Student: The target is the lysozyme inhibitor LprI N-terminal domain-containing protein from Pseudoalteromonas.

Its sequence, possibly one domain of the protein, is: MIKTINIFLFFTIVFSYETLARSEALTDCSHLESDHPQKAKRYLMCLDGNIELLERSRQTWITKLLMDTEELEKNTGNTQLMPIIKRSLLSQSRYMEDSCKWRYLKELPNSTRAAKVFKRCKISFLQQHAQELQANF

The starting antibody Fv, numbered sequentially along each chain, is: VH: QVQLVQSGAEVKKPGSSVKVSCKASGGRKSFLNYSWVRQAPGQGLEWMGGIRGLFEETNYAQKFQGRVTITADESTSTAYMELSSLRSEDTAVYYCARTQYSGAGFGYYLDVWGQGTLVTVSS VL: AIRMTQSPSSVSASVGDRVTITCRASQGILPFLAWYQQKPGRAPKLLISTTKNRESGVPSRFSGGGSGRGFTLTISSLQLEDFATYYCQQDLDEVLTFGQGTKVEIK

Modelled complex:
Amino acid sequence: MIKTINIFLFFTIVFSYETLARSEALTDCSHLESDHPQKAKRYLMCLDGNIELLERSRQTWITKLLMDTEELEKNTGNTQLMPIIKRSLLSQSRYMEDSCKWRYLKELPNSTRAAKVFKRCKISFLQQHAQELQANF
Amino acid sequence: QVQLVQSGAEVKKPGSSVKVSCKASGGRKSFLNYSWVRQAPGQGLEWMGGIRGLFEETNYAQKFQGRVTITADESTSTAYMELSSLRSEDTAVYYCARTQYSGAGFGYYLDVWGQGTLVTVSS
Amino acid sequence: AIRMTQSPSSVSASVGDRVTITCRASQGILPFLAWYQQKPGRAPKLLISTTKNRESGVPSRFSGGGSGRGFTLTISSLQLEDFATYYCQQDLDEVLTFGQGTKVEIK
């Protein structure tokens, strides 16, 4: 019994650690979600907090990628890689911006819903890009 | 907490060029987007162009296309604006500013400004 | 490019007055209007982004509003430090355009 309880607690801790590591940093805003103007203000502020955090994470991984690329080019003399990486990063930024822009415009004149849709769109793109930057293919 | 510090005032002759620098310090000073805005004496604000510093992607106001060159050096957190073929009507204070993208939409605004650089064009 | 027209060009007002500045865009549907305050000899300062969002540290007497092509900046009770020139600004495809400015002067 004591040994089984210890194994269960250890497995729970390890499982919780992996879950926390994957979902780290985002606040669950769902309890604030509303189209009502007063509740919507707090919801949108919560989403802004998540956007800020995801931007910092994405920027950290972009910095690592560019620094690693600069070192690789220095060591190999291959200068073709950096321009392609920078072009890829710009293309992602443009696609994300335009993808969220037309979704915002589609919701007007409902400005509260437009803001909600835009911020949720941006969170989705930022999460995907940050995960992609960390991935090994 | 980001601050933008610009290079000092300049006196230039017509037909010459000027290059103004804008160094970011403090706070988060990487991945900045910059705009350049000028203000002639007694006049309003006029946007000249901007740059996405990391990507080195520029966009210029049509009025300045062909005369303005905006660059950035990410390693030094410094943006530059060069204006060529100077005329007396280019006498102005030149500001750099951080360009931010709205979290509530997709508009751009200028939330941190440099102190300004007076450029005087006279013979 | 978007043309931004402010009105009035200037206003004389006393401390405590309510002041409203209007900004009209040549094209509509973009609610991304910003307002800036500039005092003589100083760089502009961002007050309002996205039509009505006050920046950190901006007093609550400043409020923004409007939609479509018409936007307002309202100072509900003018203070001595509010005498300045105010600019609206909008962008289209990352081309930024300022209004010509509105000077708020002490009466």
């Amino acid at each position: 019994m004591i040994k089984t309880i210890n194994i269960f607690l250890f497995f729970t801790i390890v499982f919780s650690y992996e879950t926390l590591a994957r979902s780290e940093a985002l606040t669950d805003c769902s309890h604030l979600e509303s189209d009502h103007p007063q509740k919507a203000k707090r919801y949108l502020m919560c989403l802004d907090g998540n956007i800020e955090l995801l931007e910092r994470s994405r920027q950290t991984w972009i910095t690592k990628l560019l620094m690693d690329t600069e070192e690789l080019e220095k060591n190999t003399g291959n200068t073709q890689l950096m321009p392609i990486i920078k072009r890829s990063l710009l293309s992602q930024s443009r696609y994300m911006e335009d993808s969220c822009k037309w979704r915002y415009l589609k919701e007007l004149p409902n400005s509260t819903r437009a803001a909600k849709v835009f911020k949720r769109c941006k969170i989705s793109f930022l999460q995907q890009h940050a995960q992609e930057l960390q991935a090994n293919f | 907490q980001v601050q933008l510090v610009q290079s000092g005032a300049e006196v230039k002759k017509p037909g010459s060029s000027v290059k103004v620098s804008c160094k970011a310090s403090g706070g988060r000073k990487s991945f900045l987007n910059y705009s350049w805005v000028r203000q002639a004496p007694g006049q309003g604000l006029e946007w000249m162009g901007g740059i996405r510093g990391l990507f080195e992607e520029t966009n210029y106001a049509q009025k300045f296309q062909g005369r303005v060159t905006i660059t950035a050096d990410e390693s030094t957190s410094t943006a530059y604006m060069e204006l060529s073929s100077l005329r007396s009507e280019d006498t102005a204070v030149y500001y750099c500013a951080r360009t931010q993208y709205s979290g509530a939409g997709f508009g751009y605004y200028l939330d941190v400004w440099g102190q300004g650089t007076l450029v005087t064009v006279s013979s | 490019a978007i043309r931004m027209t402010q009105s009035p060009s200037s206003v004389s007002a006393s401390v405590g007055d309510r002041v409203t500045i209007t900004c009209r865009a040549s094209q509509g549907i973009l609610p991304f209007l910003a307002w800036y305050q500039q005092k003589p000899g100083r760089a502009p300062k961002l007050l309002i982004s996205t039509t009505k969002n006050r920046e950190s540290g901006v007093p609550s007497r400043f409020s923004g509003g409007g939609s479509g092509r018409g936007f307002t900046l309202t100072i509900s009770s003018l203070q001595l430090e509010d005498f300045a020139t105010y600019y609206c600004q909008q962008d289209l495809d990352e081309v930024l355009t300022f209004g010509q400015g509105t000077k708020v002067e002490i009466k």

Tutor: All structures and binding outcomes here are computed predictions, not measurements.

Student: How would binding shift with VH L54->R / VL F32->Y?

Tutor: It would likely weaken sharply. In the starting design, our baseline, VH L54 rests against target L66 and VL F32 against target Y104. The variant has no reliable pose, so its contacts are unknown. Arginine may suit a leucine neighbour poorly, but either substitution could be responsible.

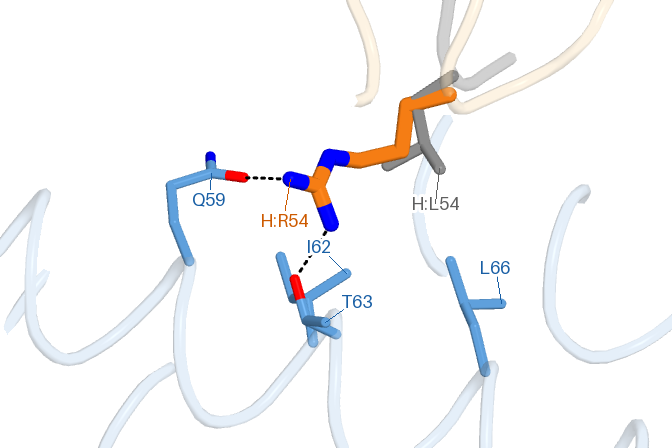
VH L54->R near target Q59, I62, T63 and L66, with the old side chain gray, the new one orange and the target's residues blue. Here and below, any dashes link polar atoms that lie close in one sampled model; the text goes by what most predictions agree on, which may be fewer bonds.

Student: Would VH R52->Y / VH G105->M / VL I29->M hurt the grip on the target?

Tutor: Yes, predicted binding weakens, and the pose is uncertain. VH R52 in CDR-H2 forms a salt bridge with target E97, which tyrosine cannot replace. VH G105 only grazes target F118 and VL I29 has no steady contact, though the methionines may also matter.

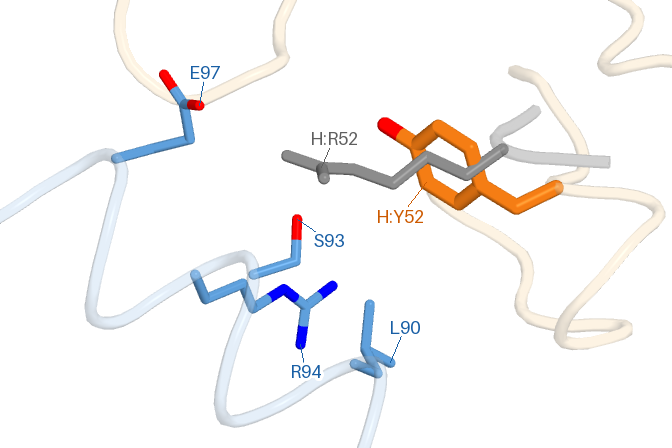
VH R52->Y with target L90, S93, R94 and E97.

Student: Which way does binding move with VH S102->P / VL F32->R?

Tutor: Downward in the prediction, with no dependable pose. VH S102 merely brushes target F118, but proline could reshape CDR-H3. Arginine at VL 32 replaces the ring against target Y104 and may bring positive charge near target K101.

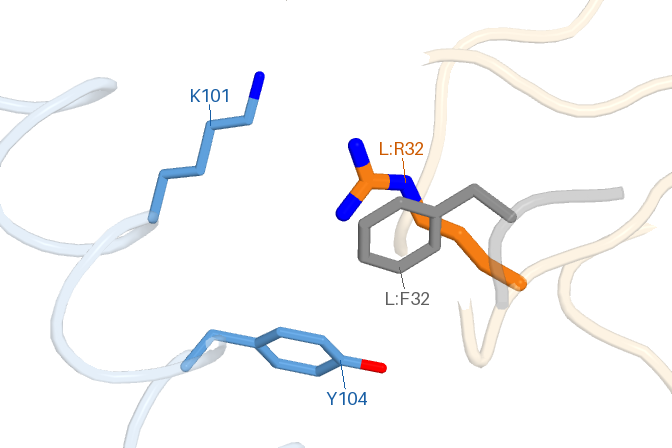
VL F32->R with target K101 and Y104.

Student: What happens to affinity with VH R52->K / VH Y101->W?

Tutor: Predicted affinity falls steeply. Both original residues meet target E97, the arginine through charge and the tyrosine through packing. Lysine is shorter than arginine and tryptophan bulkier than tyrosine, so the fit there may suffer, but no clear pose emerges to confirm it.

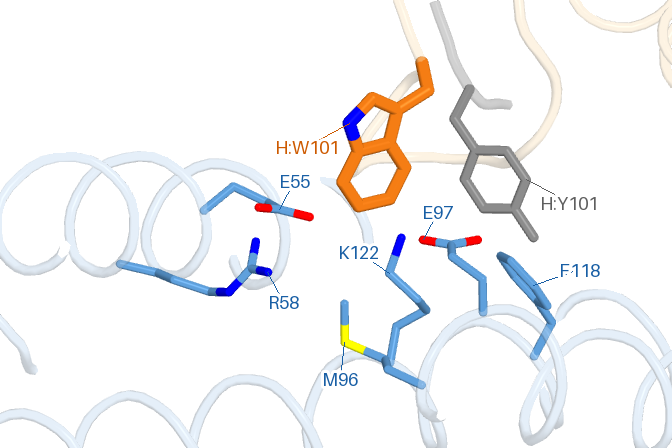
VH Y101->W with target R58, M96, E97 and F118.

Student: Does VL L30->A / VL E94->S reduce the hold on the target?

Tutor: Yes, the predicted hold is reduced, and the placement is unresolved. VL E94 pairs with target R94, despite lying near the like-charged target E97, and serine gives up that salt bridge. Alanine may also forfeit VL L30's faint touch on target L105.

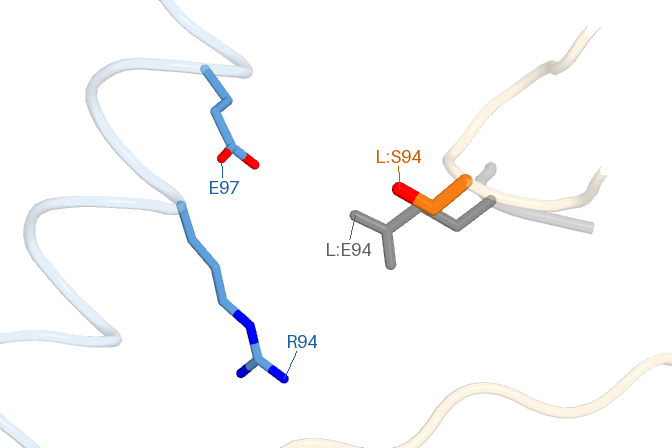
VL E94->S with target R94 and E97.

Student: How would binding respond to VH E57->D / VH Y101->K?

Tutor: It would probably weaken. VH E57 lies along target L90 and bridges to target R94, and the shorter aspartate may not manage both. Lysine might seem a good partner for target E97, but it removes the ring packed there. Without a trustworthy pose, these remain guesses.

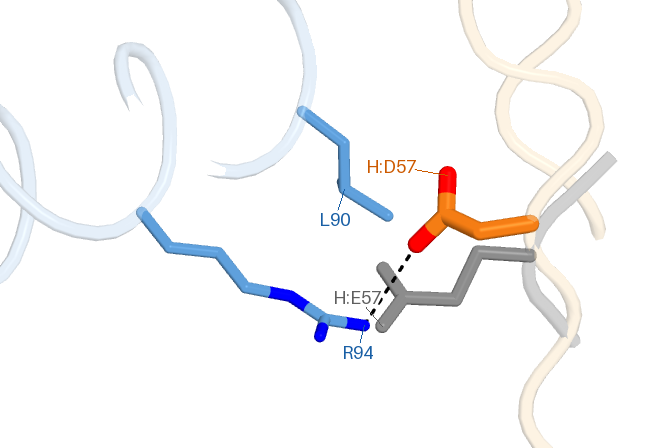
VH E57->D with target L90 and R94.

Student: Would VH R52->Y / VH A104->K hurt binding?

Tutor: Yes, the predicted loss is large, with no settled pose. Tyrosine again cannot form the salt bridge to target E97. VH A104 skims target F118 and K119, so a lysine there could add crowding and repulsion.

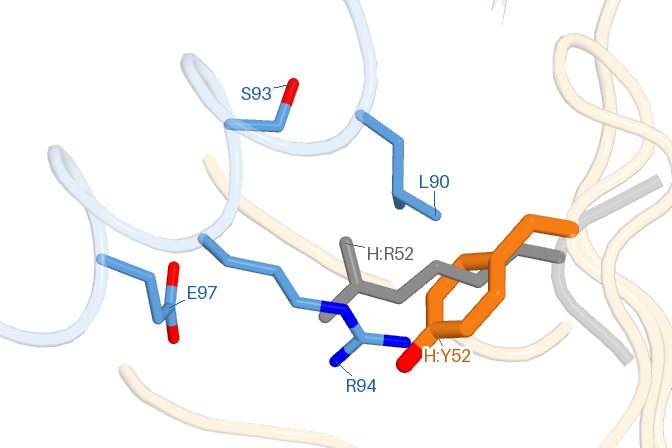
VH R52->Y beside target L90, S93, R94 and E97.

Student: In which direction does VH G105->S / VL L30->Y take binding?

Tutor: Upward: predicted binding improves, and this becomes the baseline. VL L30 hardly reached target L105, whereas the tyrosine packs against L108 in a target loop. VH S105 grazes target F118 as glycine did. Elsewhere, VH E56 gains a salt bridge to target K86, VH R52 meets target L90, and VL F32 moves from target Y104 to K101. The ring's reach plausibly helps, though neither substitution is tested alone.

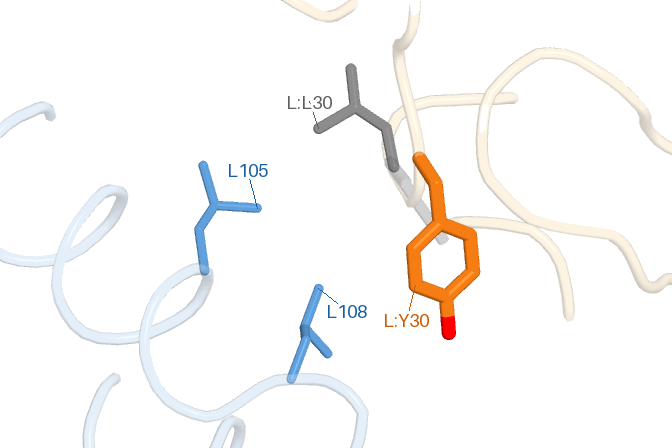
VL L30->Y with target L105 and L108.

Student: What does VH F106->Y / VL E94->L do to affinity?

Tutor: Predicted affinity drops sharply, and the pose becomes unreliable. VH F106 packs against target Y104 and F118, an aromatic patch that may have no place for an added hydroxyl. Leucine at VL 94, like serine earlier, cannot pair with target R94.

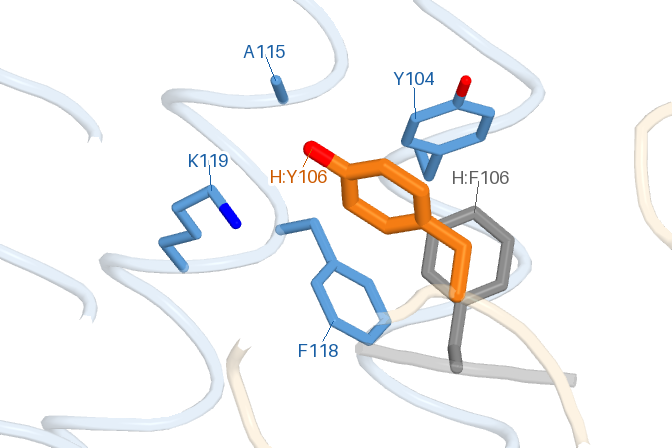
VH F106->Y with target Y104, A115, F118 and K119.

Student: Does VH G103->I / VH F106->Y / VH Y108->W loosen the hold?

Tutor: Yes, the predicted hold is far weaker. VH G103 only skims target I51 and K122, and VH Y108 target E97 and K101. Enlarging both alongside VH 106 may overcrowd CDR-H3, though no credible pose shows this. Tyrosine at VH 106 recurs in a large loss, which makes it a suspect.

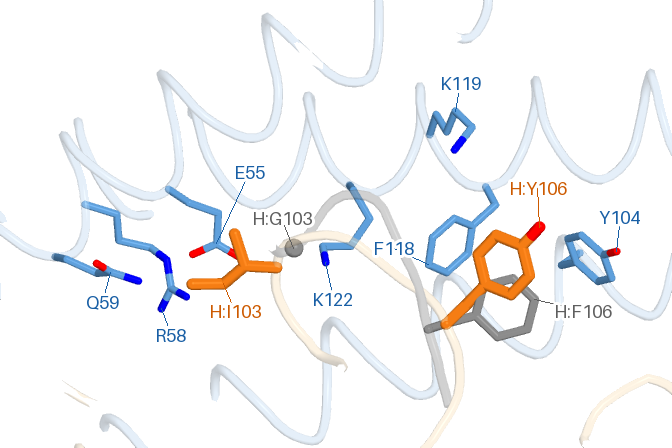
VH F106->Y / VH G103->I laid onto the baseline's pose, with target R58, Y104, F118 and K122.

Student: How would binding change with VH R28->P / VH N33->E?

Tutor: It would likely weaken. VH R28 in CDR-H1 lightly touches target Q59, while proline makes no steady contact, and neither residue at VH 33 makes one. VH R52 slips off target L90, and VL E94 sits near target E97's like charge again. The effect may be indirect, through loop shape.

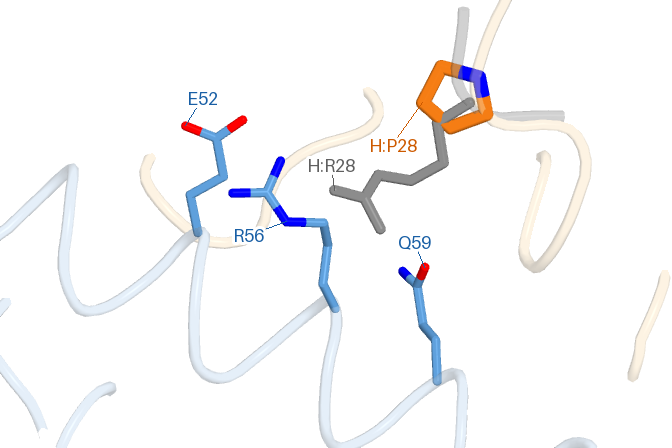
VH R28->P with target E52, R56 and Q59.

Student: Would VH F55->Y / VH G103->T / VL P31->H hurt the grip?

Tutor: No, predicted binding improves, and all three carry forward. VH Y55 keeps phenylalanine's packing on target L89 and L90 and adds S93. VL P31 only brushed target Y104 and L105, but histidine hydrogen-bonds to Y104 and packs against it and L108. VH T103 trades glycine's faint contacts for a touch on target F118. VH R52 also exchanges target L90 for a hydrogen bond to S93, while VL Y30 gains target L105 and VL F32 leaves target K101. Rings with polar groups seem to suit these partly polar surfaces, though the credit cannot be divided.

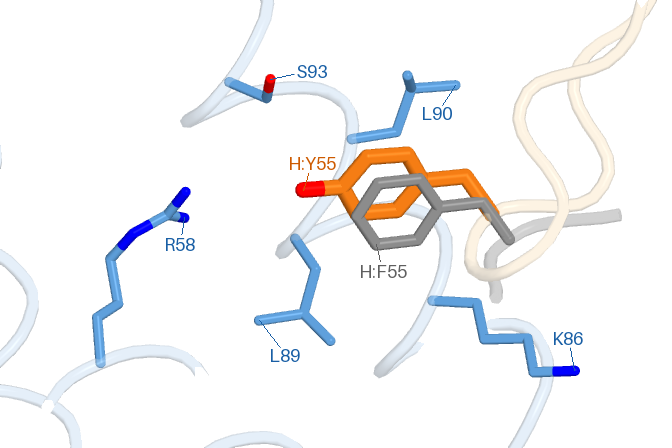
VH F55->Y with target K86, L89, L90 and S93.

Student: Which way does binding go with VH F31->N / VL Y30->E?

Tutor: Downward, by prediction. VH F31 covers target Q59 and I62, whereas asparagine keeps only Q59, adding a hydrogen bond. Glutamate at VL 30 keeps target L108 but loses L105. VH R52 and VH Y55 also release target S93, and VL H31 loses its hydrogen bond. Polar replacements apparently do not repay the lost hydrophobic packing.

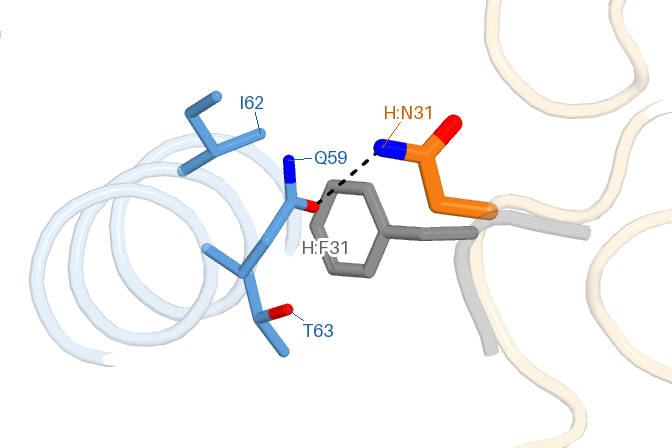
VH F31->N with target Q59, I62 and T63.

Student: What happens to affinity on introducing VH F31->H / VH L54->M / VH E57->W?

Tutor: Predicted affinity falls. Histidine hydrogen-bonds to target T63 but leaves Q59 and I62, and methionine moves onto those two, abandoning L66. Tryptophan packs against target L90 and R94 without glutamate's salt bridge, and VH Y55 loses target S93. The new contacts seem worth less than the old.

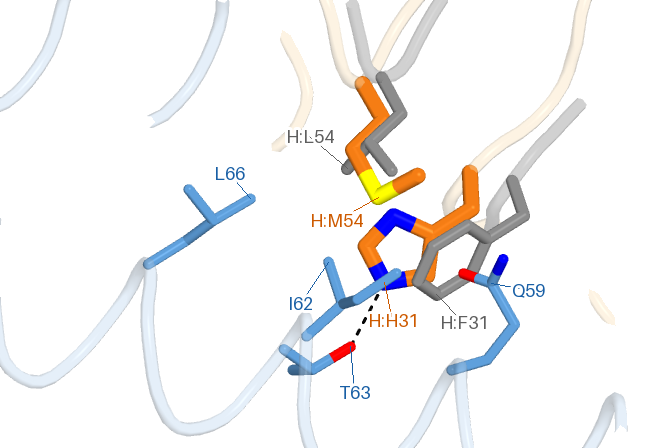
VH L54->M / VH F31->H with target Q59, I62, T63 and L66.

Student: Does VH F106->P / VL L92->F reduce the hold?

Tutor: No, the predicted hold becomes firmer, making this the baseline. Proline keeps phenylalanine's contacts with target K101, Y104 and F118, giving up only L105. VL L92 scarcely met target K101, while phenylalanine packs against it and adds a backbone hydrogen bond. VH 106 thus need not be aromatic, and given the tyrosine variants, a nonpolar side chain may be what counts. The gain could come from either substitution.

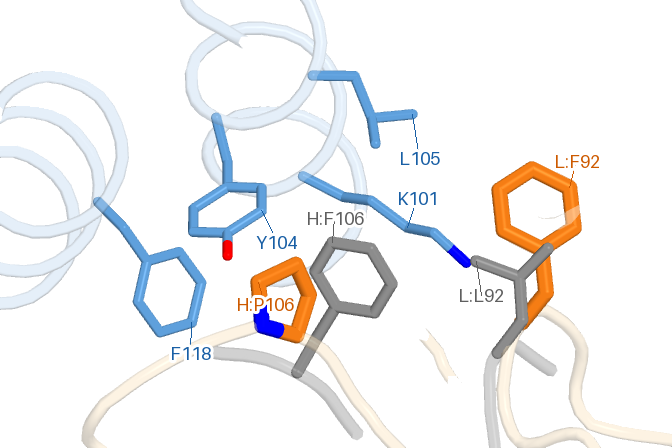
VH F106->P / VL L92->F with target K101, Y104, L105 and F118.

Student: How would binding shift with VH R52->K / VH Y108->M / VL F32->Y?

Tutor: It would probably weaken greatly. Lysine keeps the salt bridge to target E97 and avoids R94's like charge, but loses arginine's hydrogen bond to S93. VL 32 moves from target Y104 and L105 to K101, and VH 108 has no steady contact before or after. VH F31 loses target I62, VH L54 slides from target L66 to I62, and VL E94 nears the negative target D98. Charge alone seems insufficient at VH 52, though its companions may share the blame.

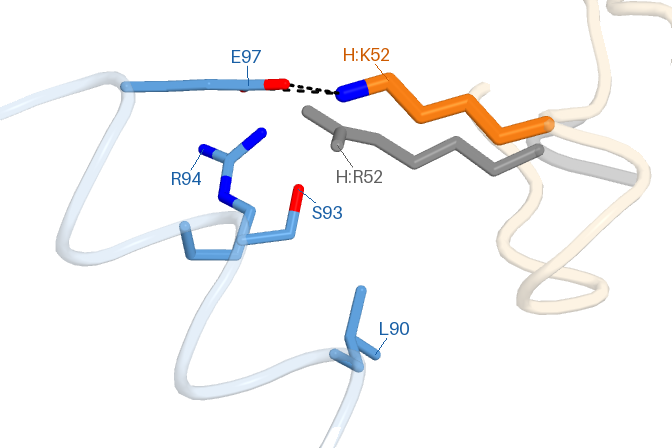
VH R52->K with target L90, S93, R94 and E97.

Student: Which design comes out best overall?

Tutor: The one carrying VH F55->Y / VH G103->T / VH G105->S / VH F106->P / VL L30->Y / VL P31->H / VL L92->F. Its predicted binding is far better than the start's, with moderate confidence in the interface.

Its sequence is: VH: QVQLVQSGAEVKKPGSSVKVSCKASGGRKSFLNYSWVRQAPGQGLEWMGGIRGLYEETNYAQKFQGRVTITADESTSTAYMELSSLRSEDTAVYYCARTQYSTASPGYYLDVWGQGTLVTVSS VL: AIRMTQSPSSVSASVGDRVTITCRASQGIYHFLAWYQQKPGRAPKLLISTTKNRESGVPSRFSGGGSGRGFTLTISSLQLEDFATYYCQQDFDEVLTFGQGTKVEIK

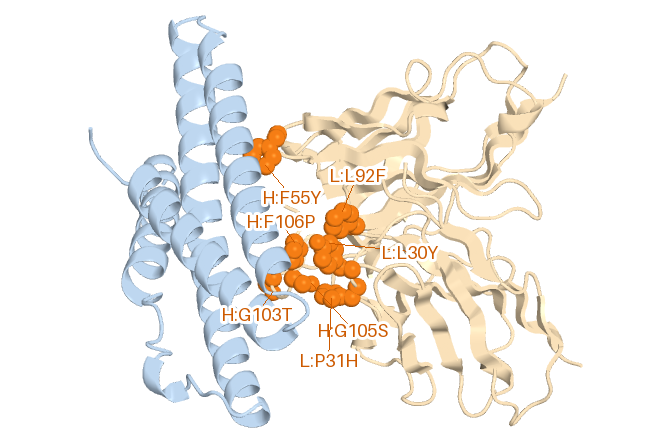
The final complex, target pale blue and binder pale orange, with side chains that differ from the start as orange spheres.

Student: What does this target want from a binder?

Tutor: The predictions favor matched charges along a mostly helical surface: arginine at VH 52 for target E97 and S93, glutamates at VH 57 and VL 94 for target R94, and glutamate at VH 56 for target K86. Hydrophobic packing surrounds these, with VH F31 on target Q59 and I62, VH L54 on target L66, and VH Y55 on target L89, L90 and S93.

Around target K101, Y104, L105, L108 and F118, they favor rings: VL Y30, H31, F32 and F92, together with VH P106, while the small VH S105 fits against target Y104.

They disfavor replacing VH R52, VH E57 or VL E94, putting polar residues at VH 31, shrinking VL 30 or making it acidic, and adding a hydroxyl at VH 106 or VL 32. Every step combines substitutions, so each single-position preference remains an inference.